Target, a DUF4242 domain-containing protein from Gammaproteobacteria: MSYLVMERTFDEPMLDADLARMGERLGPCLQDHSVQWLRSYLSSDRRRMICTFQAPDAEAVRMAYRTAGYPFERVWQAMVLPTDAGLAPPTS
Starting binder, a nanobody numbered sequentially from its first residue: QVQLQESGGGLVQAGGSLRLSCVASGRTFRSDLMVWFRQAPGKERKFVAAILGGTANYAESVKGRFTISRDNAKNTVHLQMNSLKPEDTAVYYCHSLRFRGFRSYWGKGTQVTVSS

Predicted starting complex, target first:
Amino acid sequence: MSYLVMERTFDEPMLDADLARMGERLGPCLQDHSVQWLRSYLSSDRRRMICTFQAPDAEAVRMAYRTAGYPFERVWQAMVLPTDAGLAPPTS
Amino acid sequence: QVQLQESGGGLVQAGGSLRLSCVASGRTFRSDLMVWFRQAPGKERKFVAAILGGTANYAESVKGRFTISRDNAKNTVHLQMNSLKPEDTAVYYCHSLRFRGFRSYWGKGTQVTVSS
Repeated sequence: MSYLVMERTFDEPMLDADLARMGERLGPCLQDHSVQWLRSYLSSDRRRMICTFQAPDAEAVRMAYRTAGYPFERVWQAMVLPTDAGLAPPTS
Repeated sequence: QVQLQESGGGLVQAGGSLRLSCVASGRTFRSDLMVWFRQAPGKERKFVAAILGGTANYAESVKGRFTISRDNAKNTVHLQMNSLKPEDTAVYYCHSLRFRGFRSYWGKGTQVTVSS
């Protein structure tokens, strides 16, 4: 499992109704591809979003969004800072 | 398992008021996006109001007349509907989007009928 970051921009602000619809369509697809949503940052004007996930790889995230019919700009693998100070890496 | 139960619907004269409630069971929803939708006969389900944290948003057609609020201690969301019009007649549905896992939950709806 890897940490992934996805960047999205929207031509129209992402309203609460849009978020609800996305949850219905995207949620099952995330589960089907073993993608666990962690957190998202939605800009104050609601036109940009940064989403973070744990998933097998970036392709799992892309496939979940593709299957649900949602666009995205970029998906890339990340490490979380600060790192675990115990020096024991997560078992993989 | 999350279950949502709406209540407070009924028949009311135009200009009147109703207060809808949606109670969640099985899980707390304080971090969820809570939404009210409505569906008139033969029409698509439409957004009415939403609350996320302390921030509320409304459809233009209900702004100033409806107020959404959340009581996290009771796992309840309310929709106060004032100055009701016949066009507000619909089945009102409570919806919860849980961001962790992007899971959606729907209630069974409560009928609101506004007579002229």

Every structure and binding outcome below is computed, not measured, and would need experiments to confirm it.

Problem: L97 of the binder sits in CDR3 and packs against the target's L19. The first design makes the substitution L97K. True or false: with L97K, the binder is predicted to bind the target less well than the starting design, which is the current lead.

Solution: True; the predicted binding is worse, and the lead stays as it is. The model gives no reliable placement for K97, so its contacts can't be read. A likely reason is that lysine brings a positive charge to a spot where leucine met another greasy side chain.

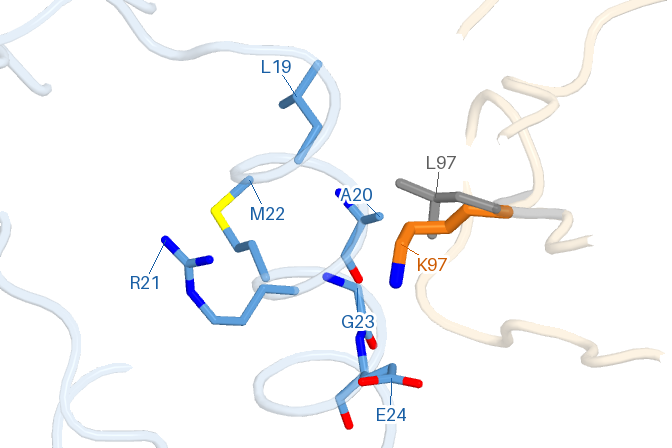
Close-up of L97K, with the variant laid onto the earlier design's pose: the old side chain is gray, the new one orange, and target residues L19, A20, R21, M22, G23 and E24 are blue. Only one of the repeated predictions is pictured each time, with dashes for its possible hydrogen bonds; only those that persist from model to model count as bonds in the text.

Problem: Two CDR3 residues of the binder change together in L97W/F99M. In the current lead, L97 packs against the target's L19 and F99 against its W37. What does L97W/F99M do to predicted binding?

Solution: It weakens it, so neither substitution is kept. Neither new side chain is placed with any certainty. Tryptophan may be too large for the space leucine fills, and methionine gives up an aromatic ring facing W37, but this design alone can't say which change does the harm.

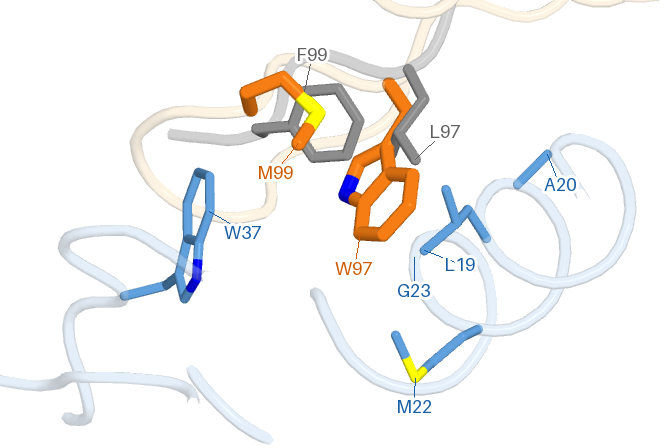
Close-up of L97W/F99M, with target residues L19, A20, M22, G23 and W37.

Problem: S104, also in CDR3, packs against the target's E24, and its side chain hydrogen-bonds to the backbone of that residue. Can you tell whether S104D improves or worsens predicted binding?

Solution: It worsens it, and S104 stays in the lead. The modelled position of D104 is too uncertain to list new contacts. Charge offers a plausible reason: aspartate and the target's E24 are both normally negative, so they should repel each other where a neutral serine caused no conflict.

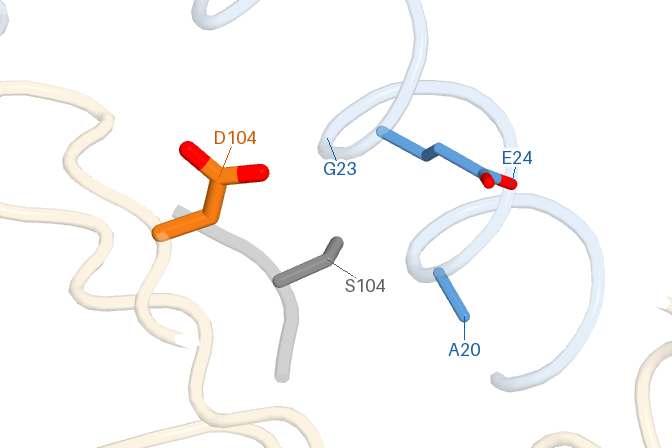
Close-up of S104D, with target residues A20, G23 and E24.

Problem: A50 is a small CDR2 residue of the binder that packs against the target's D16. True or false: A50H makes the nanobody a weaker predicted binder of the target.

Solution: True, it becomes weaker, and the lead keeps A50. No dependable pose emerges for H50. A polar ring might seem a good partner for an acidic residue, but histidine is much larger than alanine, and that added bulk is the likelier problem.

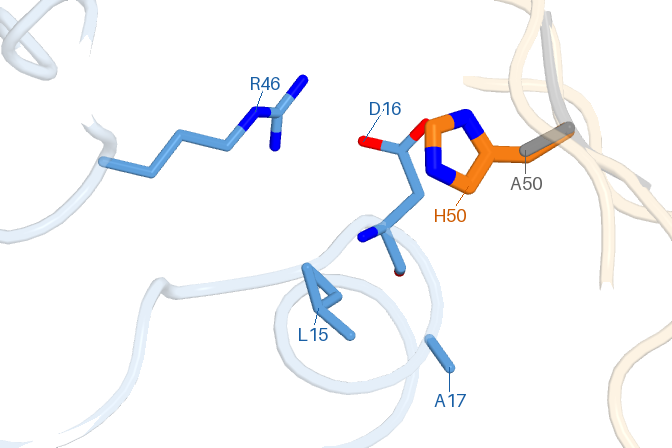
Close-up of A50H, with the variant laid onto the earlier design's pose and target residues L15, D16, A17 and R46.

Problem: R100 of the binder, in CDR3, only grazes the target's W37. Does R100L favour predicted binding or disfavour it?

Solution: Neither, it seems; the prediction stays about level with the current lead, which is left unchanged. L100 now packs against the target's P90, a sensible pairing of two nonpolar side chains. That new contact brings no visible gain, and the loss of arginine's charge seems to cost little.

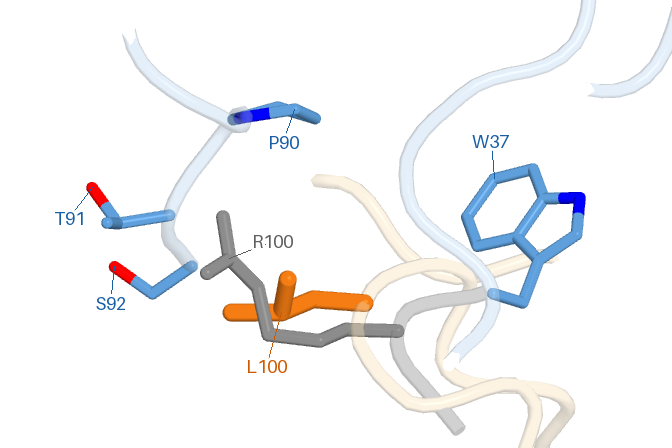
Close-up of R100L, with target residues W37, P90, T91 and S92.

Problem: L33 of the binder lies in CDR1 and packs against the target's D16 and L19. True or false: relative to the current lead, L33I would favour predicted binding to the target.

Solution: False; it would disfavour it, and L33 remains. The model can't place I33 with confidence. Isoleucine is as greasy as leucine and has the same number of atoms, so polarity and size don't account for the drop. The different branching of the side chain may matter here.

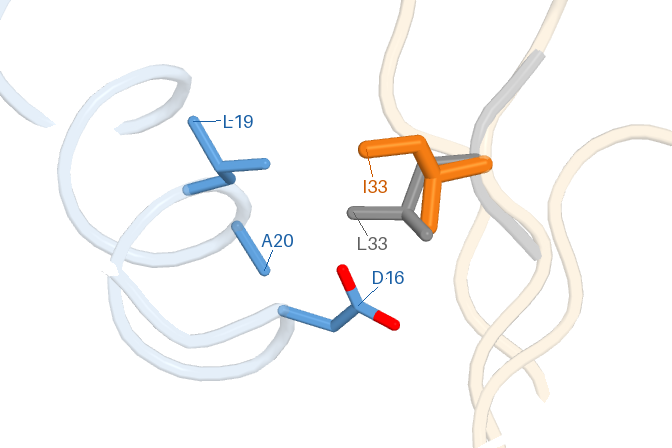
Close-up of L33I, with the variant laid onto the earlier design's pose and target residues D16, L19 and A20.

Problem: Now L97W is tried by itself, with F99 left in place. L97 still packs against the target's L19 in the current lead. True or false: this binder is predicted to bind less well than the lead.

Solution: True, it binds less well, so L97 is retained. W97 has no trustworthy placement. This design shows that tryptophan at 97 is unfavourable without any change at 99, probably because it is too bulky. The separate effect of F99M remains unknown.

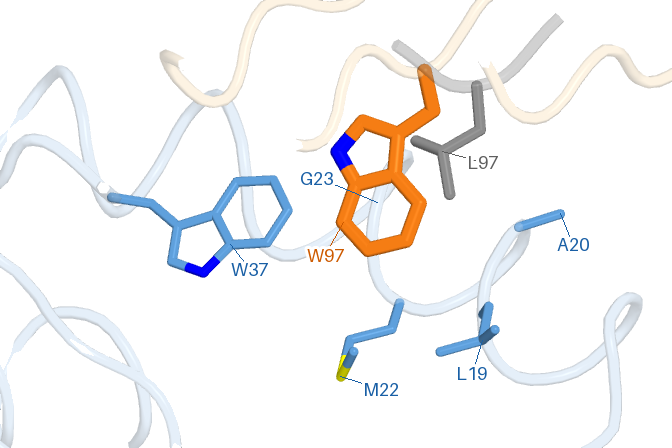
Close-up of L97W, with target residues L19, A20, M22, G23 and W37.

Problem: Position 33 in CDR1 comes up again, this time with a larger, aromatic side chain. L33 packs against the target's D16 and L19. What does L33F do to predicted binding?

Solution: It weakens it, and the lead still carries L33. The contacts of F33 can't be read with any assurance. Phenylalanine is nonpolar like leucine, so its larger, flat ring is the likelier source of trouble.

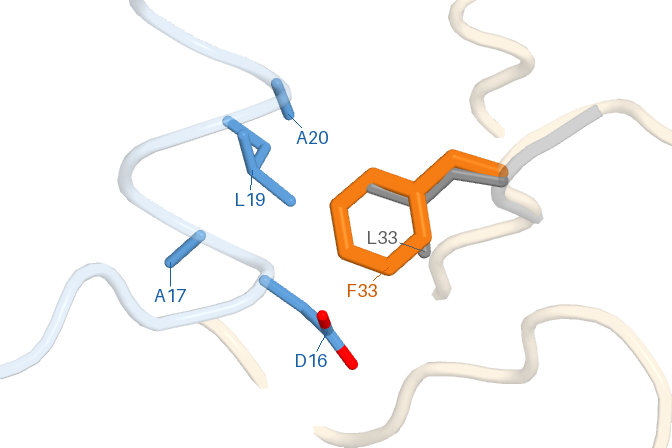
Close-up of L33F, with the variant laid onto the earlier design's pose and target residues D16, A17, L19 and A20.

Problem: At A50 in CDR2, which packs against the target's D16, the side chain is now removed altogether. Can you tell whether A50G improves or worsens predicted binding?

Solution: It improves it, and A50G is carried forward in a new lead. G50 itself hardly meets D16, but the binder's F47 now packs against D16 and its F102 against the target's G27. L97 loses its packing on L19. Perhaps the smaller residue gives its neighbours more room, which would also fit the poor result with histidine.

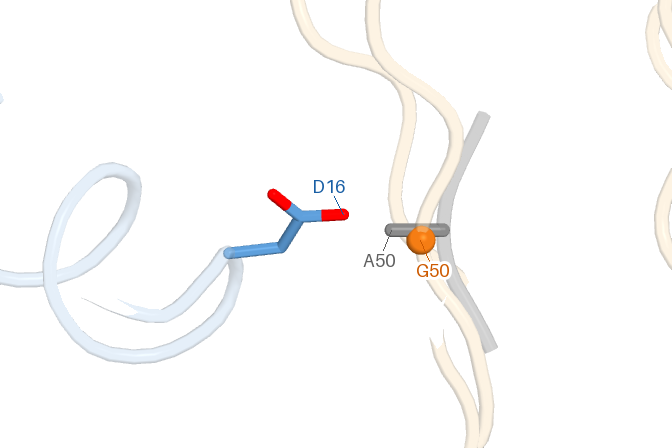
Close-up of A50G, with target residue D16.

Problem: L33F returns, now on the lead that carries A50G. Here the binder's L33 packs against the target's D16, L19 and A20. True or false: L33F makes this nanobody a weaker predicted binder.

Solution: True, and by a wide margin; L33 stays. Once more, F33 can't be placed reliably. Making room at position 50 does not make phenylalanine acceptable at 33, and its size is still the simplest explanation.

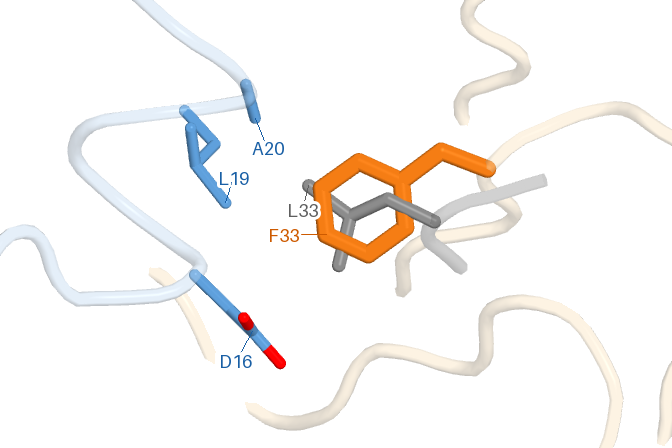
Close-up of L33F on the lead carrying A50G, with target residues D16, L19 and A20.

Problem: R103, in the binder's CDR3, just touches the target's Q31. Does R103K favour predicted binding or disfavour it?

Solution: Neither, as far as the prediction shows, and the lead keeps R103. K103 makes the same light contact with Q31. That is unsurprising, since lysine and arginine are both long and positively charged, and the contact is slight to begin with.

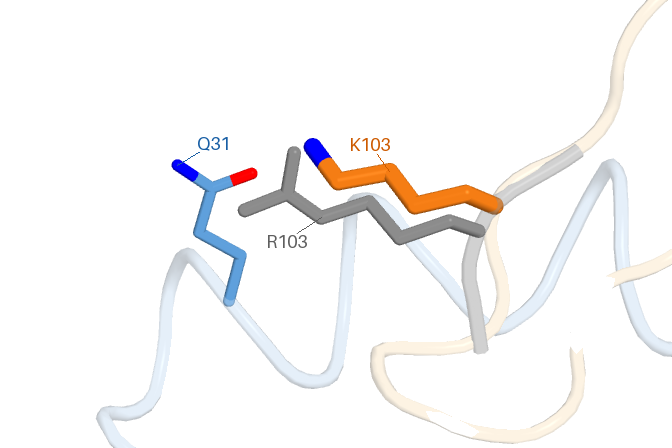
Close-up of R103K, with target residue Q31.

Problem: F102 of the binder, in CDR3, packs against the target's M22, G23, L26, G27, L30 and W37. True or false: relative to the current lead, F102L would favour predicted binding.

Solution: True, and strongly; the new lead carries F102L along with A50G. L102 keeps all those contacts except M22. L97 packs on L19 again, and the backbone of G101 hydrogen-bonds with the backbone of W37, while F99 loses its packing on W37. Leucine may simply fit this greasy patch better than a bulkier ring.

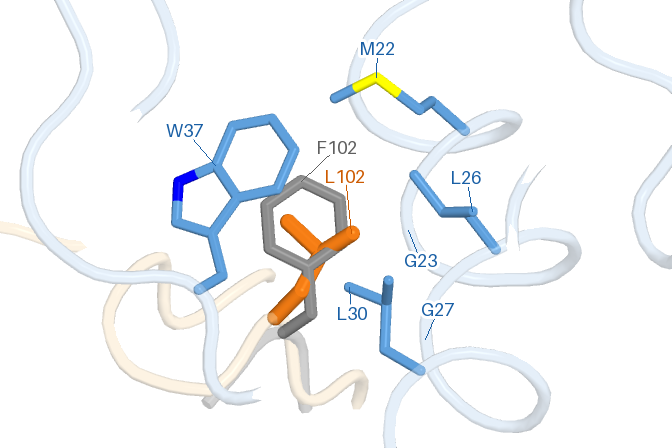
Close-up of F102L, with target residues M22, G23, L26, G27, L30 and W37.

Problem: The next design pairs a CDR2 change with a CDR3 change, N57S/S104T. In the current lead, the binder's N57 hydrogen-bonds to the target's D16, while S104 hydrogen-bonds to E24 and packs against it. True or false: with both substitutions, the binder is predicted to bind less well than the lead.

Solution: False; it binds better now, and both substitutions join the lead. S57 keeps the hydrogen bond to D16. T104 keeps the one to E24 and packs on G23 as well as E24. Threonine's extra methyl group may help, but the two changes were not separated, so the credit can't be assigned.

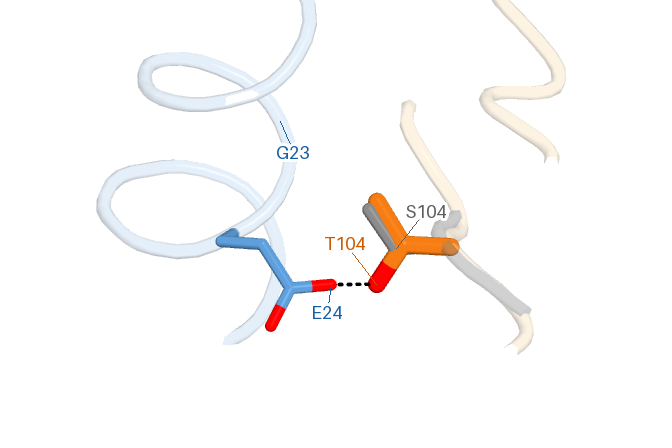
Close-up of S104T from the N57S/S104T design, with target residues G23 and E24.

Problem: In L52F/L97F, two leucines of the binder become phenylalanines. L52, in CDR2, lightly touches the target's D16, L19 and R46; L97, in CDR3, packs against L19 and G23. What does this pair do to predicted binding?

Solution: It weakens it severely, and both leucines stay. Neither phenylalanine has a dependable modelled position. Added bulk is a reasonable suspect, especially as tryptophan at 97 also did poorly, but the share due to each position is unknown.

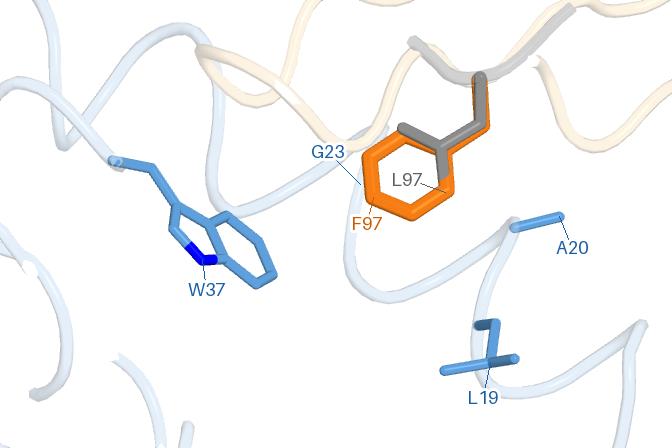
Close-up of L97F from the L52F/L97F design, with target residues L19, A20, G23 and W37.

Problem: A56 is a CDR2 residue of the binder with no steady contact to the target. Can you tell whether A56P improves or worsens predicted binding?

Solution: Neither; it looks neutral, and A56 is kept. P56 makes no steady target contact either. The binder's R103 does lose its packing on the target's Q31, but the prediction hardly responds, which suggests that this contact carries little weight.

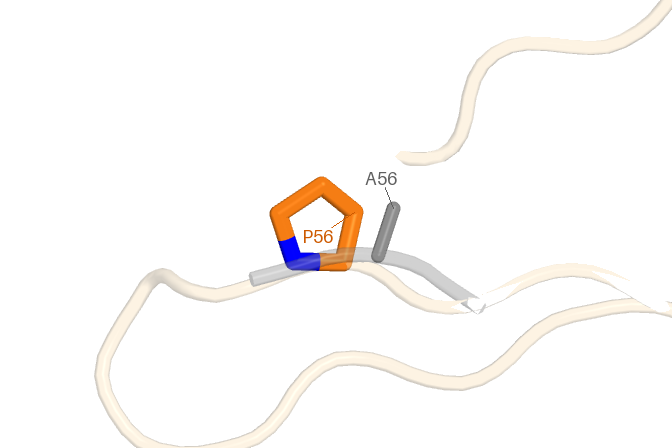
Close-up of A56P, with no target residue near enough to be drawn.

Problem: Position 102 in CDR3 is revisited. In the current lead, L102 packs against the target's G23, L26, G27, L30 and W37. True or false: L102M makes the nanobody a weaker predicted binder.

Solution: True, it becomes weaker, and L102 stays. M102 still packs on G23, G27, L30 and W37 but loses L26. Methionine is nonpolar too, so the likelier cause is its longer, more flexible chain filling the patch less well.

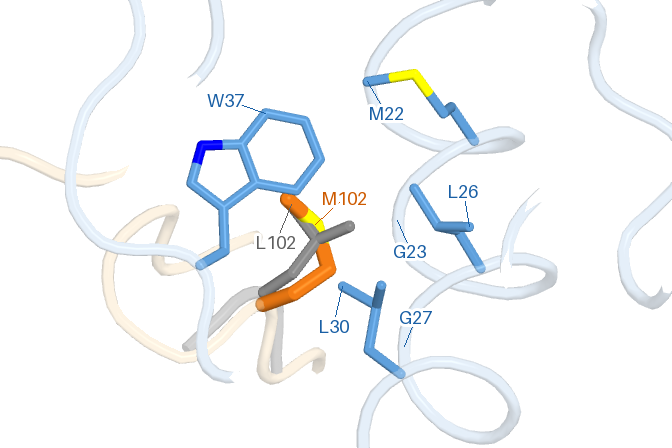
Close-up of L102M, with target residues M22, G23, L26, G27, L30 and W37.

Problem: F99 of the binder, in CDR3, makes only light contact with the target's L19, W37 and L38. Does F99I favour predicted binding or disfavour it?

Solution: It disfavours it, so F99 remains. I99 keeps just a faint contact with W37. Isoleucine is greasy but smaller and not aromatic, so the lost ring may explain the drop, though such light contacts are thin evidence.

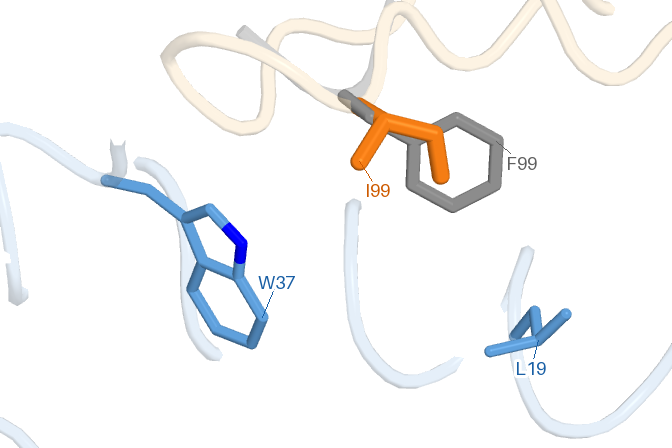
Close-up of F99I, with target residues L19 and W37.

Problem: T28 of the binder, in CDR1, has no steady contact with the target. True or false: relative to the current lead, T28S would favour predicted binding.

Solution: False; binding would be essentially unaffected, and T28 is kept. S28 makes no steady contact either. Both residues are small and carry a hydroxyl group, so little change is expected away from the interface.

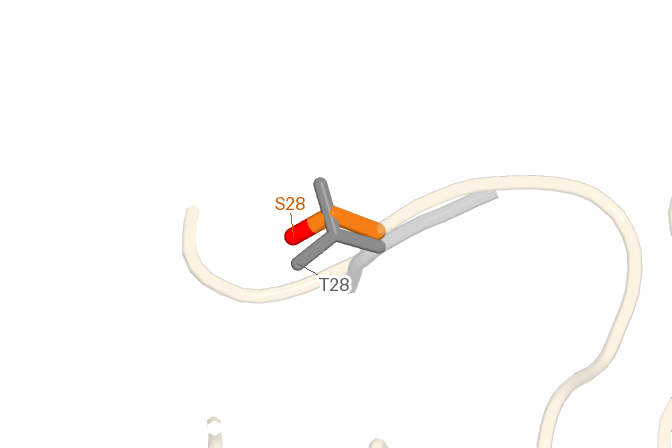
Close-up of T28S, with no target residue near enough to be drawn.

Problem: F99 is tested again, with a charged side chain in place of its ring. It lightly touches the target's L19, W37 and L38. True or false: with F99K, the binder is predicted to bind less well than the current lead.

Solution: True, and much less well, so F99 stays. K99 has no reliable modelled position. A charged lysine is a poor replacement for an aromatic ring beside L19 and W37, which agrees with the milder loss seen with isoleucine.

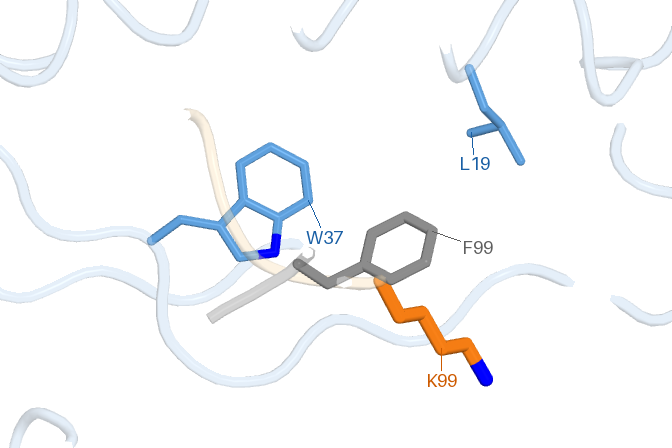
Close-up of F99K, with the variant laid onto the earlier design's pose and target residues L19 and W37.

The best design overall carries A50G/N57S/F102L/S104T and is predicted to bind far better than the starting nanobody: QVQLQESGGGLVQAGGSLRLSCVASGRTFRSDLMVWFRQAPGKERKFVAGILGGTASYAESVKGRFTISRDNAKNTVHLQMNSLKPEDTAVYYCHSLRFRGLRTYWGKGTQVTVSS

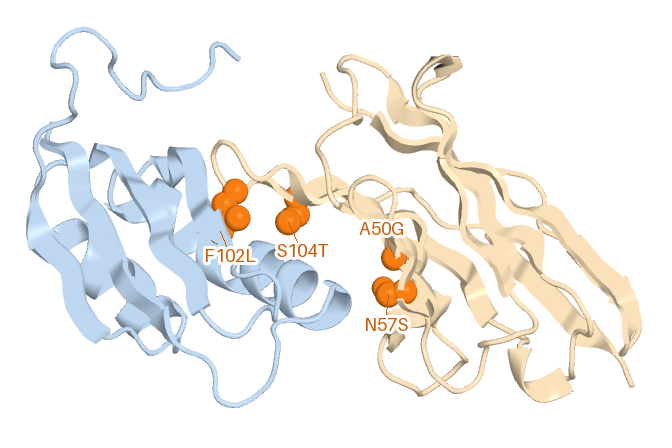
The whole final complex, with the target pale blue, the binder pale orange, and the side chains that differ from the start shown as orange spheres.

What does this target want from a binder? The predictions favour a snug, greasy centre with polar contacts at its edges. At binder position 102, leucine suits the patch formed by the target's G23, L26, G27, L30 and W37 better than phenylalanine or methionine. Leucine is also preferred at 33 and 97, near the target's L19: every replacement tried there lowers the prediction, although L97F was tested only together with L52F. Position 99 favours phenylalanine over isoleucine and, more strongly, over lysine, even though its modelled contacts are light.

Near the target's D16, position 50 favours glycine, accepts alanine and disfavours histidine, so small is the safer choice. Serine at 57 and threonine at 104 keep hydrogen bonds to D16 and E24 and improve the prediction as a pair, with their separate shares unknown. Aspartate at 104 is best avoided, probably because it meets the acidic E24.

Positions 28, 56, 100 and 103 tolerate the single changes tried, so they offer little leverage here. F37, F47, H95 and W106 also touch the target in the final model, but they were never varied, so their importance remains open.